A binder for this site on the protein component of Desulfofervidus auxilii ribonuclease P faces a mixed chemical problem: flexible, positively charged arginines and lysines, which are costly to strip of water, border a patch of nonpolar side chains.

Target sequence: MKLFGFSKKEHIRKRKDFLAVIASGQKLQTEHFIIYMKVNSQPFSRLGITVSRQVGKAVQRNRVKRLLREFFRLHKKDFYRGLDLVIIAKKGAADLTYQQVSGELSKVLRCKD

Starting minibinder, the first parent: QIEELKFKSNKEAFEFAKDVFLKLKKKYSREEFVSLMGKVFEEIFGDDDEPDDDFSDALRFLVFILEGFEAGDSPLLKHLNKLLSYGEVILNQ

Structure prediction before any mutation:
């Protein structure tokens, strides 16, 4: 396990689990992201990410995913309870630095930047 | 089976998307629509694999439609313009 890791169990991997969070979760939105969050019954939070082709080419989409995983890895301890988070990138997200990503998400998730 | 949609102009595509969306808002609550779309996604993509690019595109489109349930009549045109833009990306791939 990596130091401050992001283990396999912390991933929302299945398509049905993405849809379940969207169906019943609280929606939050920033300029470049849509976030659905739902309190889960586990002692840890999970992250699911989708980045449509509207955002950019594969390299750009993978960069956005890496930035979002880094944000989650660094801030998951700040969440009051175990949360399932589905983050959907919007157009323009590929142009952001990590600091910009962290700033946007910290504001709506009410966590320390 | 899903057929490829083709439009002669951006105006035609916009009017189609507008008509479909208004019919959906009229017929279904948000909760009913999400339930229906969940079943459609399960039939198209299955439910046990990780998201691929096609699922990610489809999910983004679903969320655009859900945002339409949140919009009032006055912001509806702005939301439909977003749907048209996203639909063009999907239809041109």
């Amino acid at each position: 396990m990596k130091l401050f890791g992001f283990s396999k169990k912390e991933h929302i991997r299945k398509r049905k689990d993405f849809l379940a969070v969207i169906a019943s979760g609280q929606k939050l939105q920033t300029e470049h992201f849509i976030i659905y969050m739902k309190v889960n019954s586990q002692p840890f939070s999970r992250l699911g990410i989708t980045v449509s082709r509207q955002v950019g080419k594969a390299v750009q989409r993978n960069r956005v995913k890496r930035l979002l995983r880094e944000f989650f890895r660094l801030h998951k301890k700040d969440f009051y309870r175990g949360l399932d988070l589905v983050i959907i990138a919007k157009k323009g997200a590929a142009d952001l630095t990590y600091q910009q990503v962290s700033g946007e998400l910290s504001k709506v998730l009410r966590c320390k930047d | 089976q899903i057929e490829e949609l083709k439009f002669k102009s951006n105006k035609e595509a916009f009017e189609f998307a507008k008509d479909v969306f208004l019919k959906l808002k009229k017929k279904y609550s948000r909760e009913e629509f999400v339930s229906l779309m969940g079943k459609v996604f399960e039939e198209i993509f299955g439910d046990d694999d990780e998201p691929d690019d096609d699922f990610s595109d489809a999910l983004r489109f679903l969320v655009f439609i859900l945002e339409g349930f949140e919009a009032g009549d006055s912001p509806l045109l702005k939301h439909l313009n977003k749907l048209l833009s996203y639909g063009e990306v999907i239809l041109n791939q």

All structures and effects here come from computational prediction, and real binding may differ. Each mutant is compared with the parent, the best design up to that point.

## Mutant 1

What do D49N and Y86S do together?

Predicted affinity is essentially unchanged, so the parent stays. The binder's loop residue Asn49 gains a backbone-to-backbone hydrogen bond with target Arg15, while Ser86 in helix 4 loses the tyrosine's contact with target Gln54. These effects may be small or may cancel.

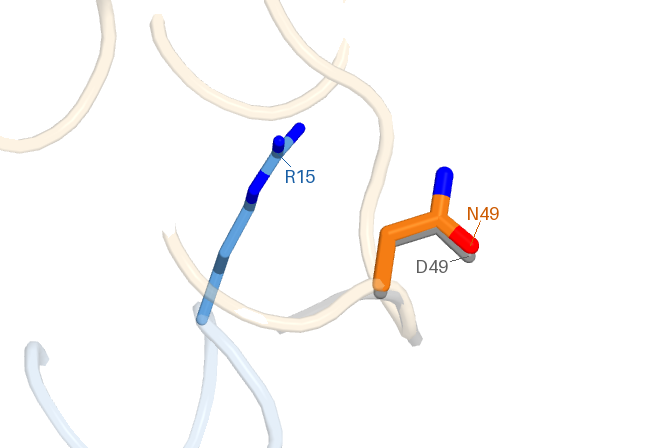
D49N beside target Arg15, with the old side chain gray, the new one orange and the target blue. Throughout, dashed lines are the polar contacts of just the one model drawn; the text goes by what most predictions agree on, which may be fewer bonds.

## Mutant 2

How does the binder respond to F41H, L59Y and R60K?

Predicted affinity decreases sharply. In the parent, which is retained, Phe41 meets target Leu19, Leu59 meets target Ile22 and Thr50, and Arg60 meets target Ser52. The mutant cannot be placed reliably. Polar groups may suit the nonpolar contacts poorly, but no single mutation can be blamed.

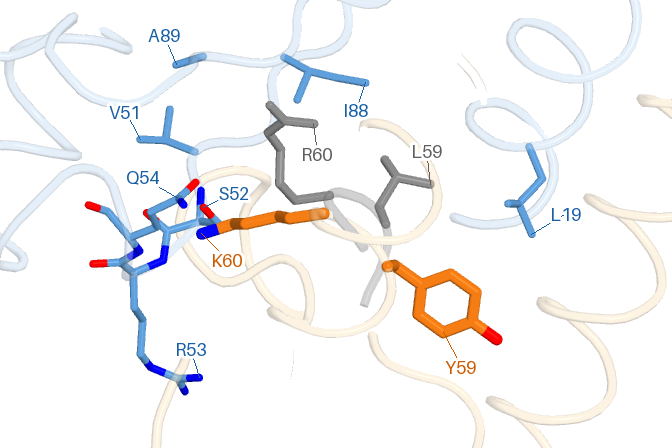
R60K and L59Y overlaid on the parent's pose, near target Leu19, Ser52 and Ile88.

## Mutant 3

What follows from D47E with F64L?

Predicted affinity holds steady, and neither is kept. The binder's loop residue Glu47 gains packing and a backbone hydrogen bond with target Lys16, while binder Asp53 loses its salt bridge to target Arg53. In helix 3, Phe64 only grazes target Gln54, leaving leucine little to lose.

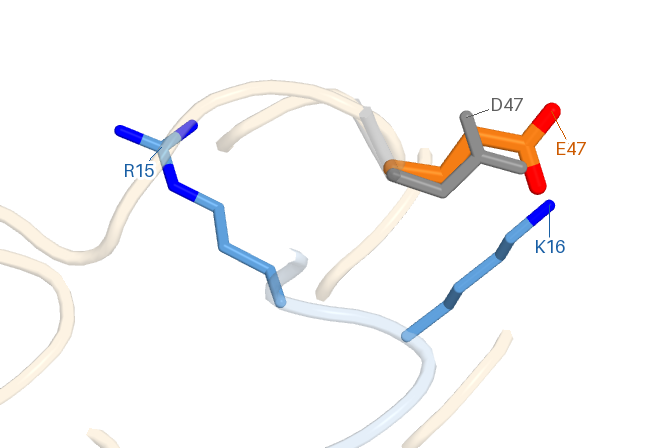
D47E with target Arg15 and Lys16.

## Mutant 4

What does F45L do in helix 2?

Predicted affinity increases, and this mutant becomes the parent. Phe45 lies against target Arg15 and hydrogen-bonds to it through the backbone, whereas Leu45 hardly reaches it. Elsewhere, binder Arg30, Glu31 and Pro51 gain contacts with target Gly25, Ala23 and Arg13, respectively. The smaller side chain may let the surrounding interface settle closer.

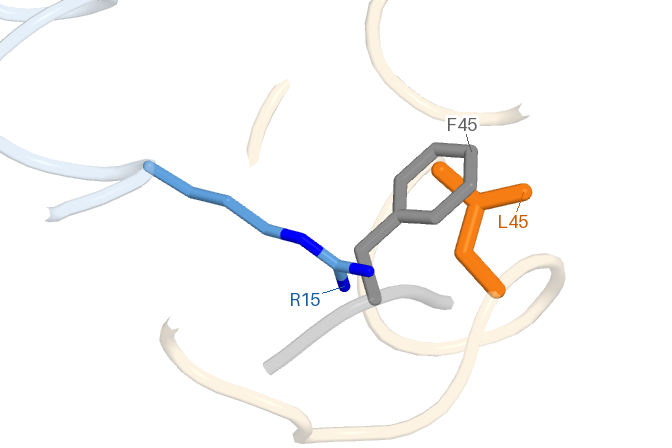
F45L next to target Arg15.

## Mutant 5

How does L45W fare at the same position?

It decreases predicted affinity, so Leu45 stays. Tryptophan restores packing against target Arg15, but binder Gly46 loses its backbone hydrogen bond to that arginine, and the recent contacts with target Gly25 and Ala23 disappear. Both aromatic residues trail leucine, suggesting that bulk here costs neighboring contacts.

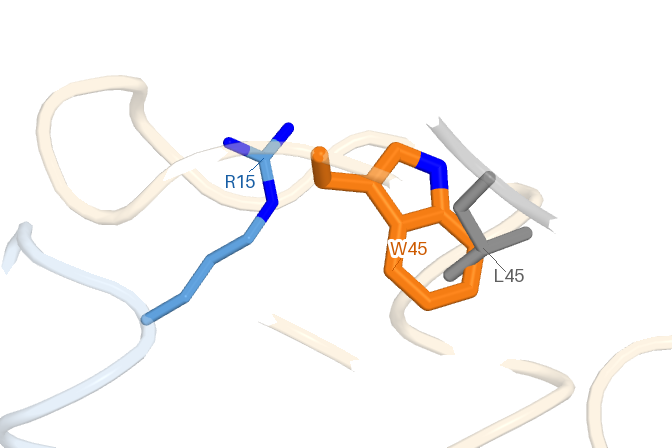
L45W and target Arg15, with the parent overlaid on the new pose.

## Mutant 6

What happens with F69E and G72E in the loop after helix 3?

Predicted affinity increases, and both are carried forward. Neither original residue steadily touches the target. Now Glu69 forms a salt bridge with target Lys90, hydrogen-bonds to target Gln29 and rests on target Ile34, while Glu72 pairs with target Lys91. The added charge complementarity plausibly outweighs losses such as binder Glu70's bridge to target Lys27.

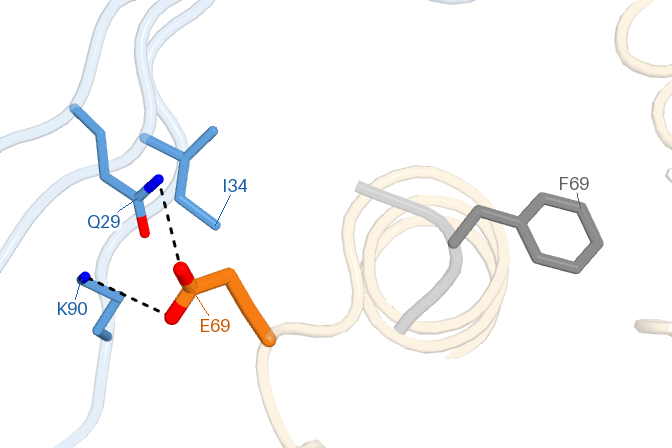
F69E with target Gln29, Ile34 and Lys90, the parent overlaid on the new pose.

## Mutant 7

What is the effect of R30I, R60M and E67W?

The trio decreases predicted affinity and is dropped. Ile30 cannot make the arginine's hydrogen bonds to the target backbone at Ile22 and Ala23. Trp67 still hydrogen-bonds to target Tyr36 but forfeits the salt bridge with target Lys27. Met60 adds contact with target Ile88, apparently too little to offset these polar losses.

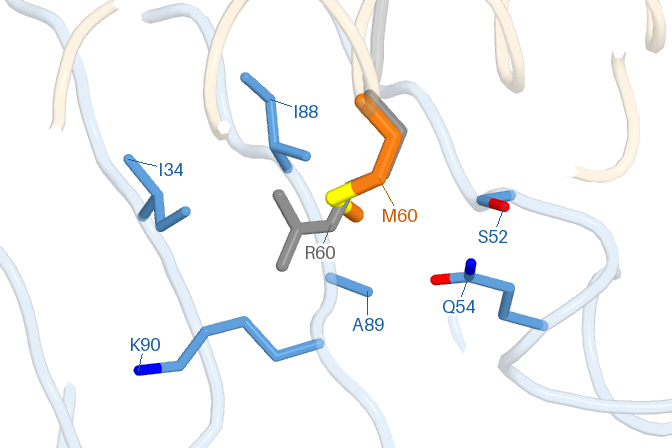
R60M among target residues including Ser52 and Ile88.

## Mutant 8

Where do E67F and E69M leave the design?

Predicted affinity decreases, and the glutamates stay. Phe67 still lies against target Lys27 and Tyr36, but without the salt bridge or hydrogen bond. Met69 loses hold of target Gln29, Ile34 and Lys90. This edge of the site seems to reward polar pairing over packing alone.

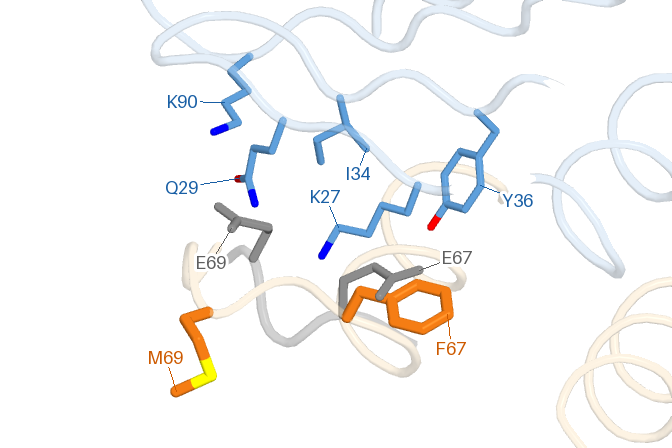
E67F and E69M with target Lys27, Gln29, Ile34, Tyr36 and Lys90.

## Mutant 9

How do V34T, D48N and D57E compare with the parent?

There is a large decrease in predicted affinity, so none is kept. In the parent, Val34 covers target Leu19 and Ala23, Asp48's backbone bonds to target Arg15, and Asp57 grips both the backbone and charge of target Arg53. Glutamate's extra length could upset that grip, but three mutations and no dependable bound structure leave the cause open.

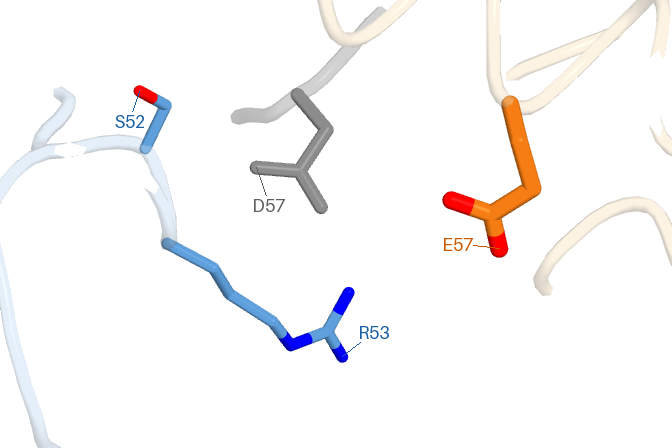
D57E overlaid on the parent's pose beside target Ser52 and Arg53.

## Mutant 10

What does L59A do in helix 3?

Predicted affinity barely moves, and the parent remains. Leu59 contacts target Phe18, Ile22 and Thr50, a patch that alanine only brushes. Binder Phe55 gains contacts with target Leu19 and Thr50, which may compensate.

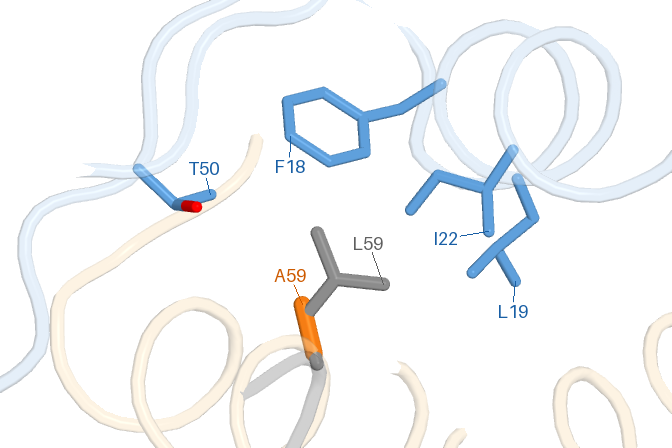
L59A facing target Phe18, Leu19, Ile22 and Thr50.

## Mutant 11

What comes of pairing G46W with L59H?

Predicted affinity decreases greatly, and the pair is discarded. Trp46 spreads over target Arg13, Lys14, Arg15 and Phe18, and His59 keeps leucine's contacts while hydrogen-bonding to target Thr50. However, binder Asp48, Asp49 and Glu50 lose their backbone hydrogen bonds to target Arg15. A disturbed loop, a partly buried polar histidine, or both could be responsible.

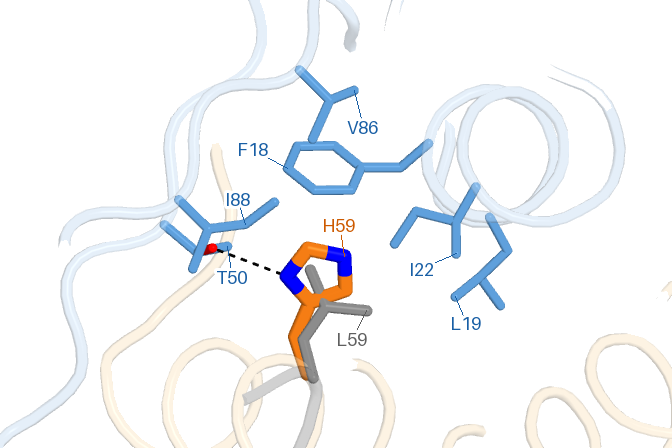
L59H among target residues including Phe18, Ile22, Thr50 and Ile88.

## Mutant 12

How does the combination of E31R, L62I and V63E perform?

It brings a steep decrease in predicted affinity, leaving the parent in place. Val63 sits on target Ile34, Tyr36 and Ile88. Glu63 bonds to target Lys27 and Tyr36, but brings charge onto a largely nonpolar surface, and binder Glu67 loses its own hydrogen bond to that tyrosine. That exchange may be costly, though Arg31 and Ile62 also lose some target contact.

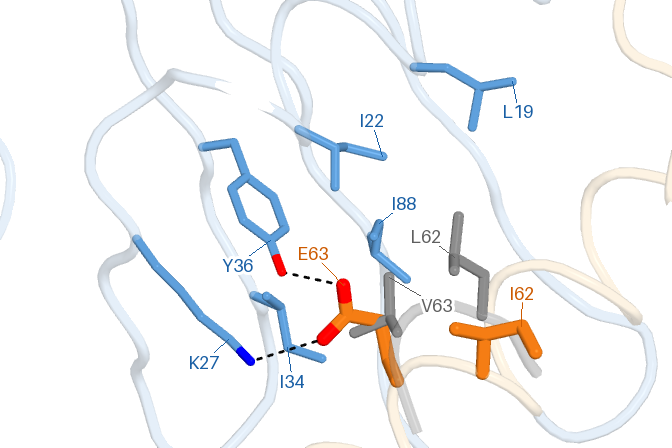
V63E and L62I near target Leu19, Lys27, Ile34, Tyr36 and Ile88.

## Mutant 13

What does F55I do in helix 3?

Predicted affinity decreases sharply, so Phe55 stays. Its ring lies against target Arg15 and Phe18, while the mutant has no trustworthy bound arrangement. Since isoleucine is also hydrophobic, the ring's size and flat shape probably matter.

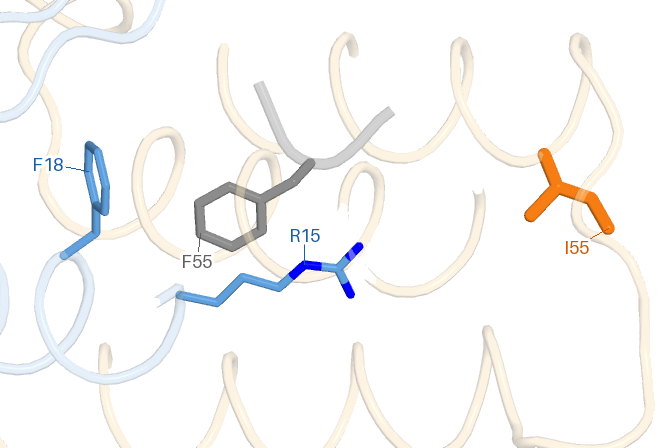
F55I overlaid on the parent's pose with target Arg15 and Phe18.

## Mutant 14

What results from P75I, L84A and V89F?

Predicted affinity increases, and all three enter the parent. The binder's loop residue Pro75 only skims target Arg53, and neither Ile75 nor the two helix 4 positions steadily contact the target. Binder Leu45 gains packing against target Arg15, while binder Asp53 loses its bridge to target Arg53. These contacts do not explain the gain.

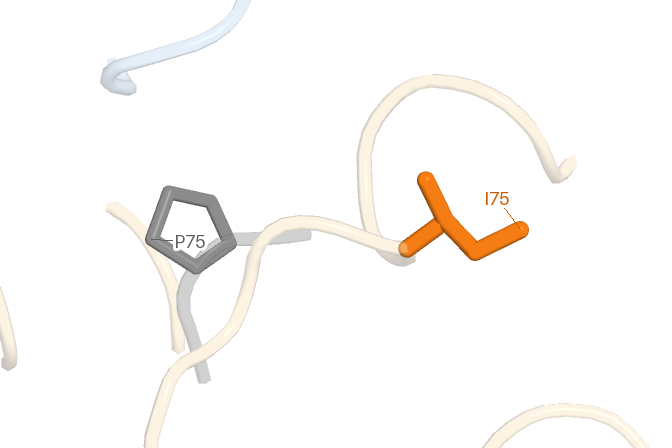
P75I with the parent overlaid on the new pose and no target residue close enough to draw.

## Mutant 15

How do L59K and L62D affect the design?

Predicted affinity decreases heavily, and both are rejected. In the parent's helix 3, Leu59 touches target Ile22 and Thr50, and Leu62 grazes target Leu19. The mutant's placement is uncertain, but charges facing this mostly nonpolar patch probably pay heavily for shedding water.

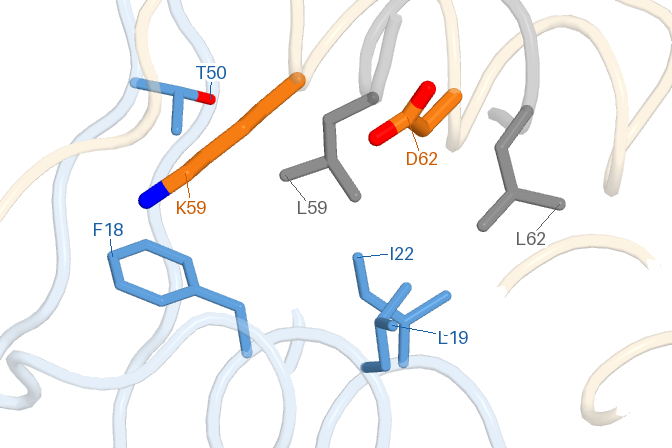
L59K and L62D overlaid on the parent's pose near target Phe18, Leu19, Ile22 and Thr50.

## Mutant 16

What do E31K and D73V change?

Predicted affinity stays level, and the parent stands. Lys31 makes less contact with target Ala23 than glutamate does, and loop position 73 remains peripheral. Binder Arg60 gains a hydrogen bond to target Gln54, with no evident net benefit.

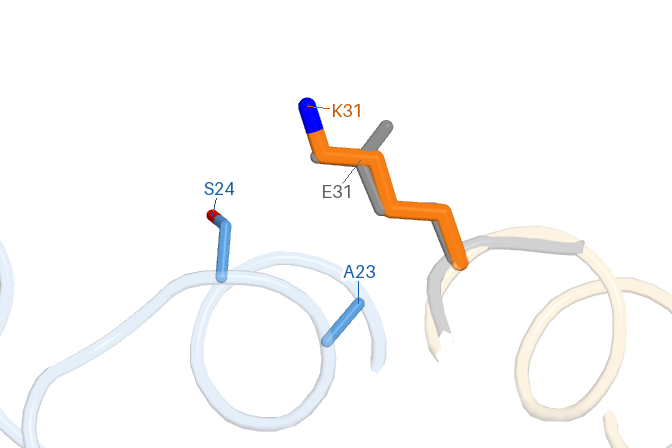
E31K beside target Ala23 and Ser24.

## Mutant 17

What happens when S56H joins D73L?

Predicted affinity is about the same, so neither is adopted. His56 keeps serine's contact with target Thr50, adds a hydrogen bond to it and reaches target Phe18. Binder Glu50 and Asp52 lose bonds to target Arg15, perhaps offsetting this. Leu73 only brushes target Gln54.

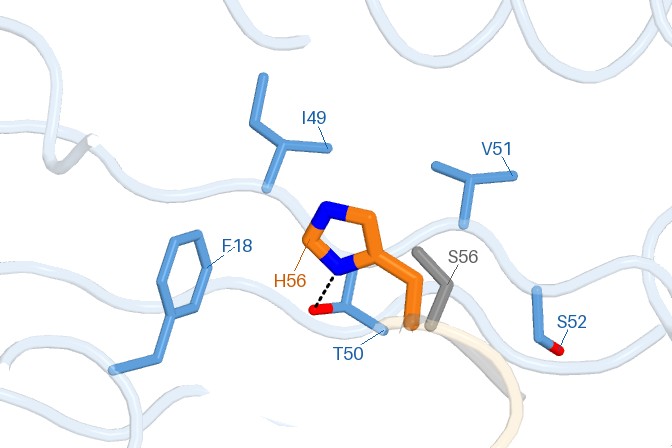
S56H among target residues including Phe18 and Thr50.

## What the predictions favor

Mutant 14 is the best overall. It carries F45L, F69E, G72E, P75I, L84A and V89F, and its predicted affinity is far above the starting design's.

Its sequence: QIEELKFKSNKEAFEFAKDVFLKLKKKYSREEFVSLMGKVFEEILGDDDEPDDDFSDALRFLVFILEGEEAEDSILLKHLNKLASYGEFILNQ

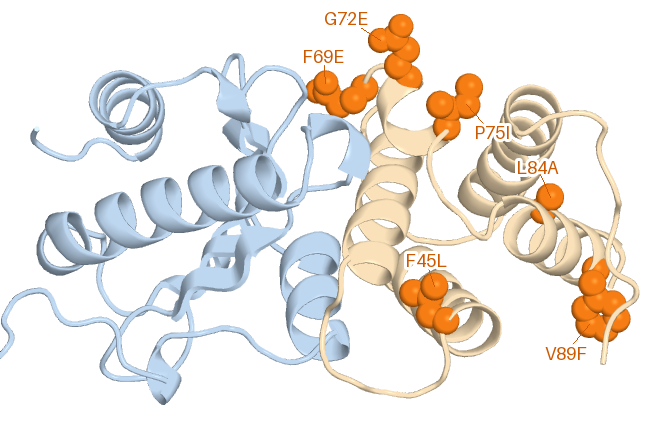
The final complex, with the target pale blue, the binder pale orange and side chains that differ from the start as orange spheres.

The predictions favor a nonpolar center on binder helix 3: an aromatic Phe55 against target Arg15 and Phe18, Val63 on target Ile34, Tyr36 and Ile88, and leucine or alanine at 59. Every mutant with a polar or charged residue at 59 or 63 fares much worse, although each carries other mutations too.

Around that center, they favor acids facing the target's basic residues: binder Asp52 with target Arg15, Asp54 and Asp57 with target Arg53, and Glu67, Glu69 and Glu72 with target Lys27, Lys90 and Lys91, respectively. Binder Arg30 supplies hydrogen bonds to the target backbone, and the binder loop from Gly46 to Glu50 holds target Arg15 through backbone atoms. The predictions argue against aromatic bulk at binder position 45, and possibly 46, and against trading the salt bridges at the rim for hydrophobic contact.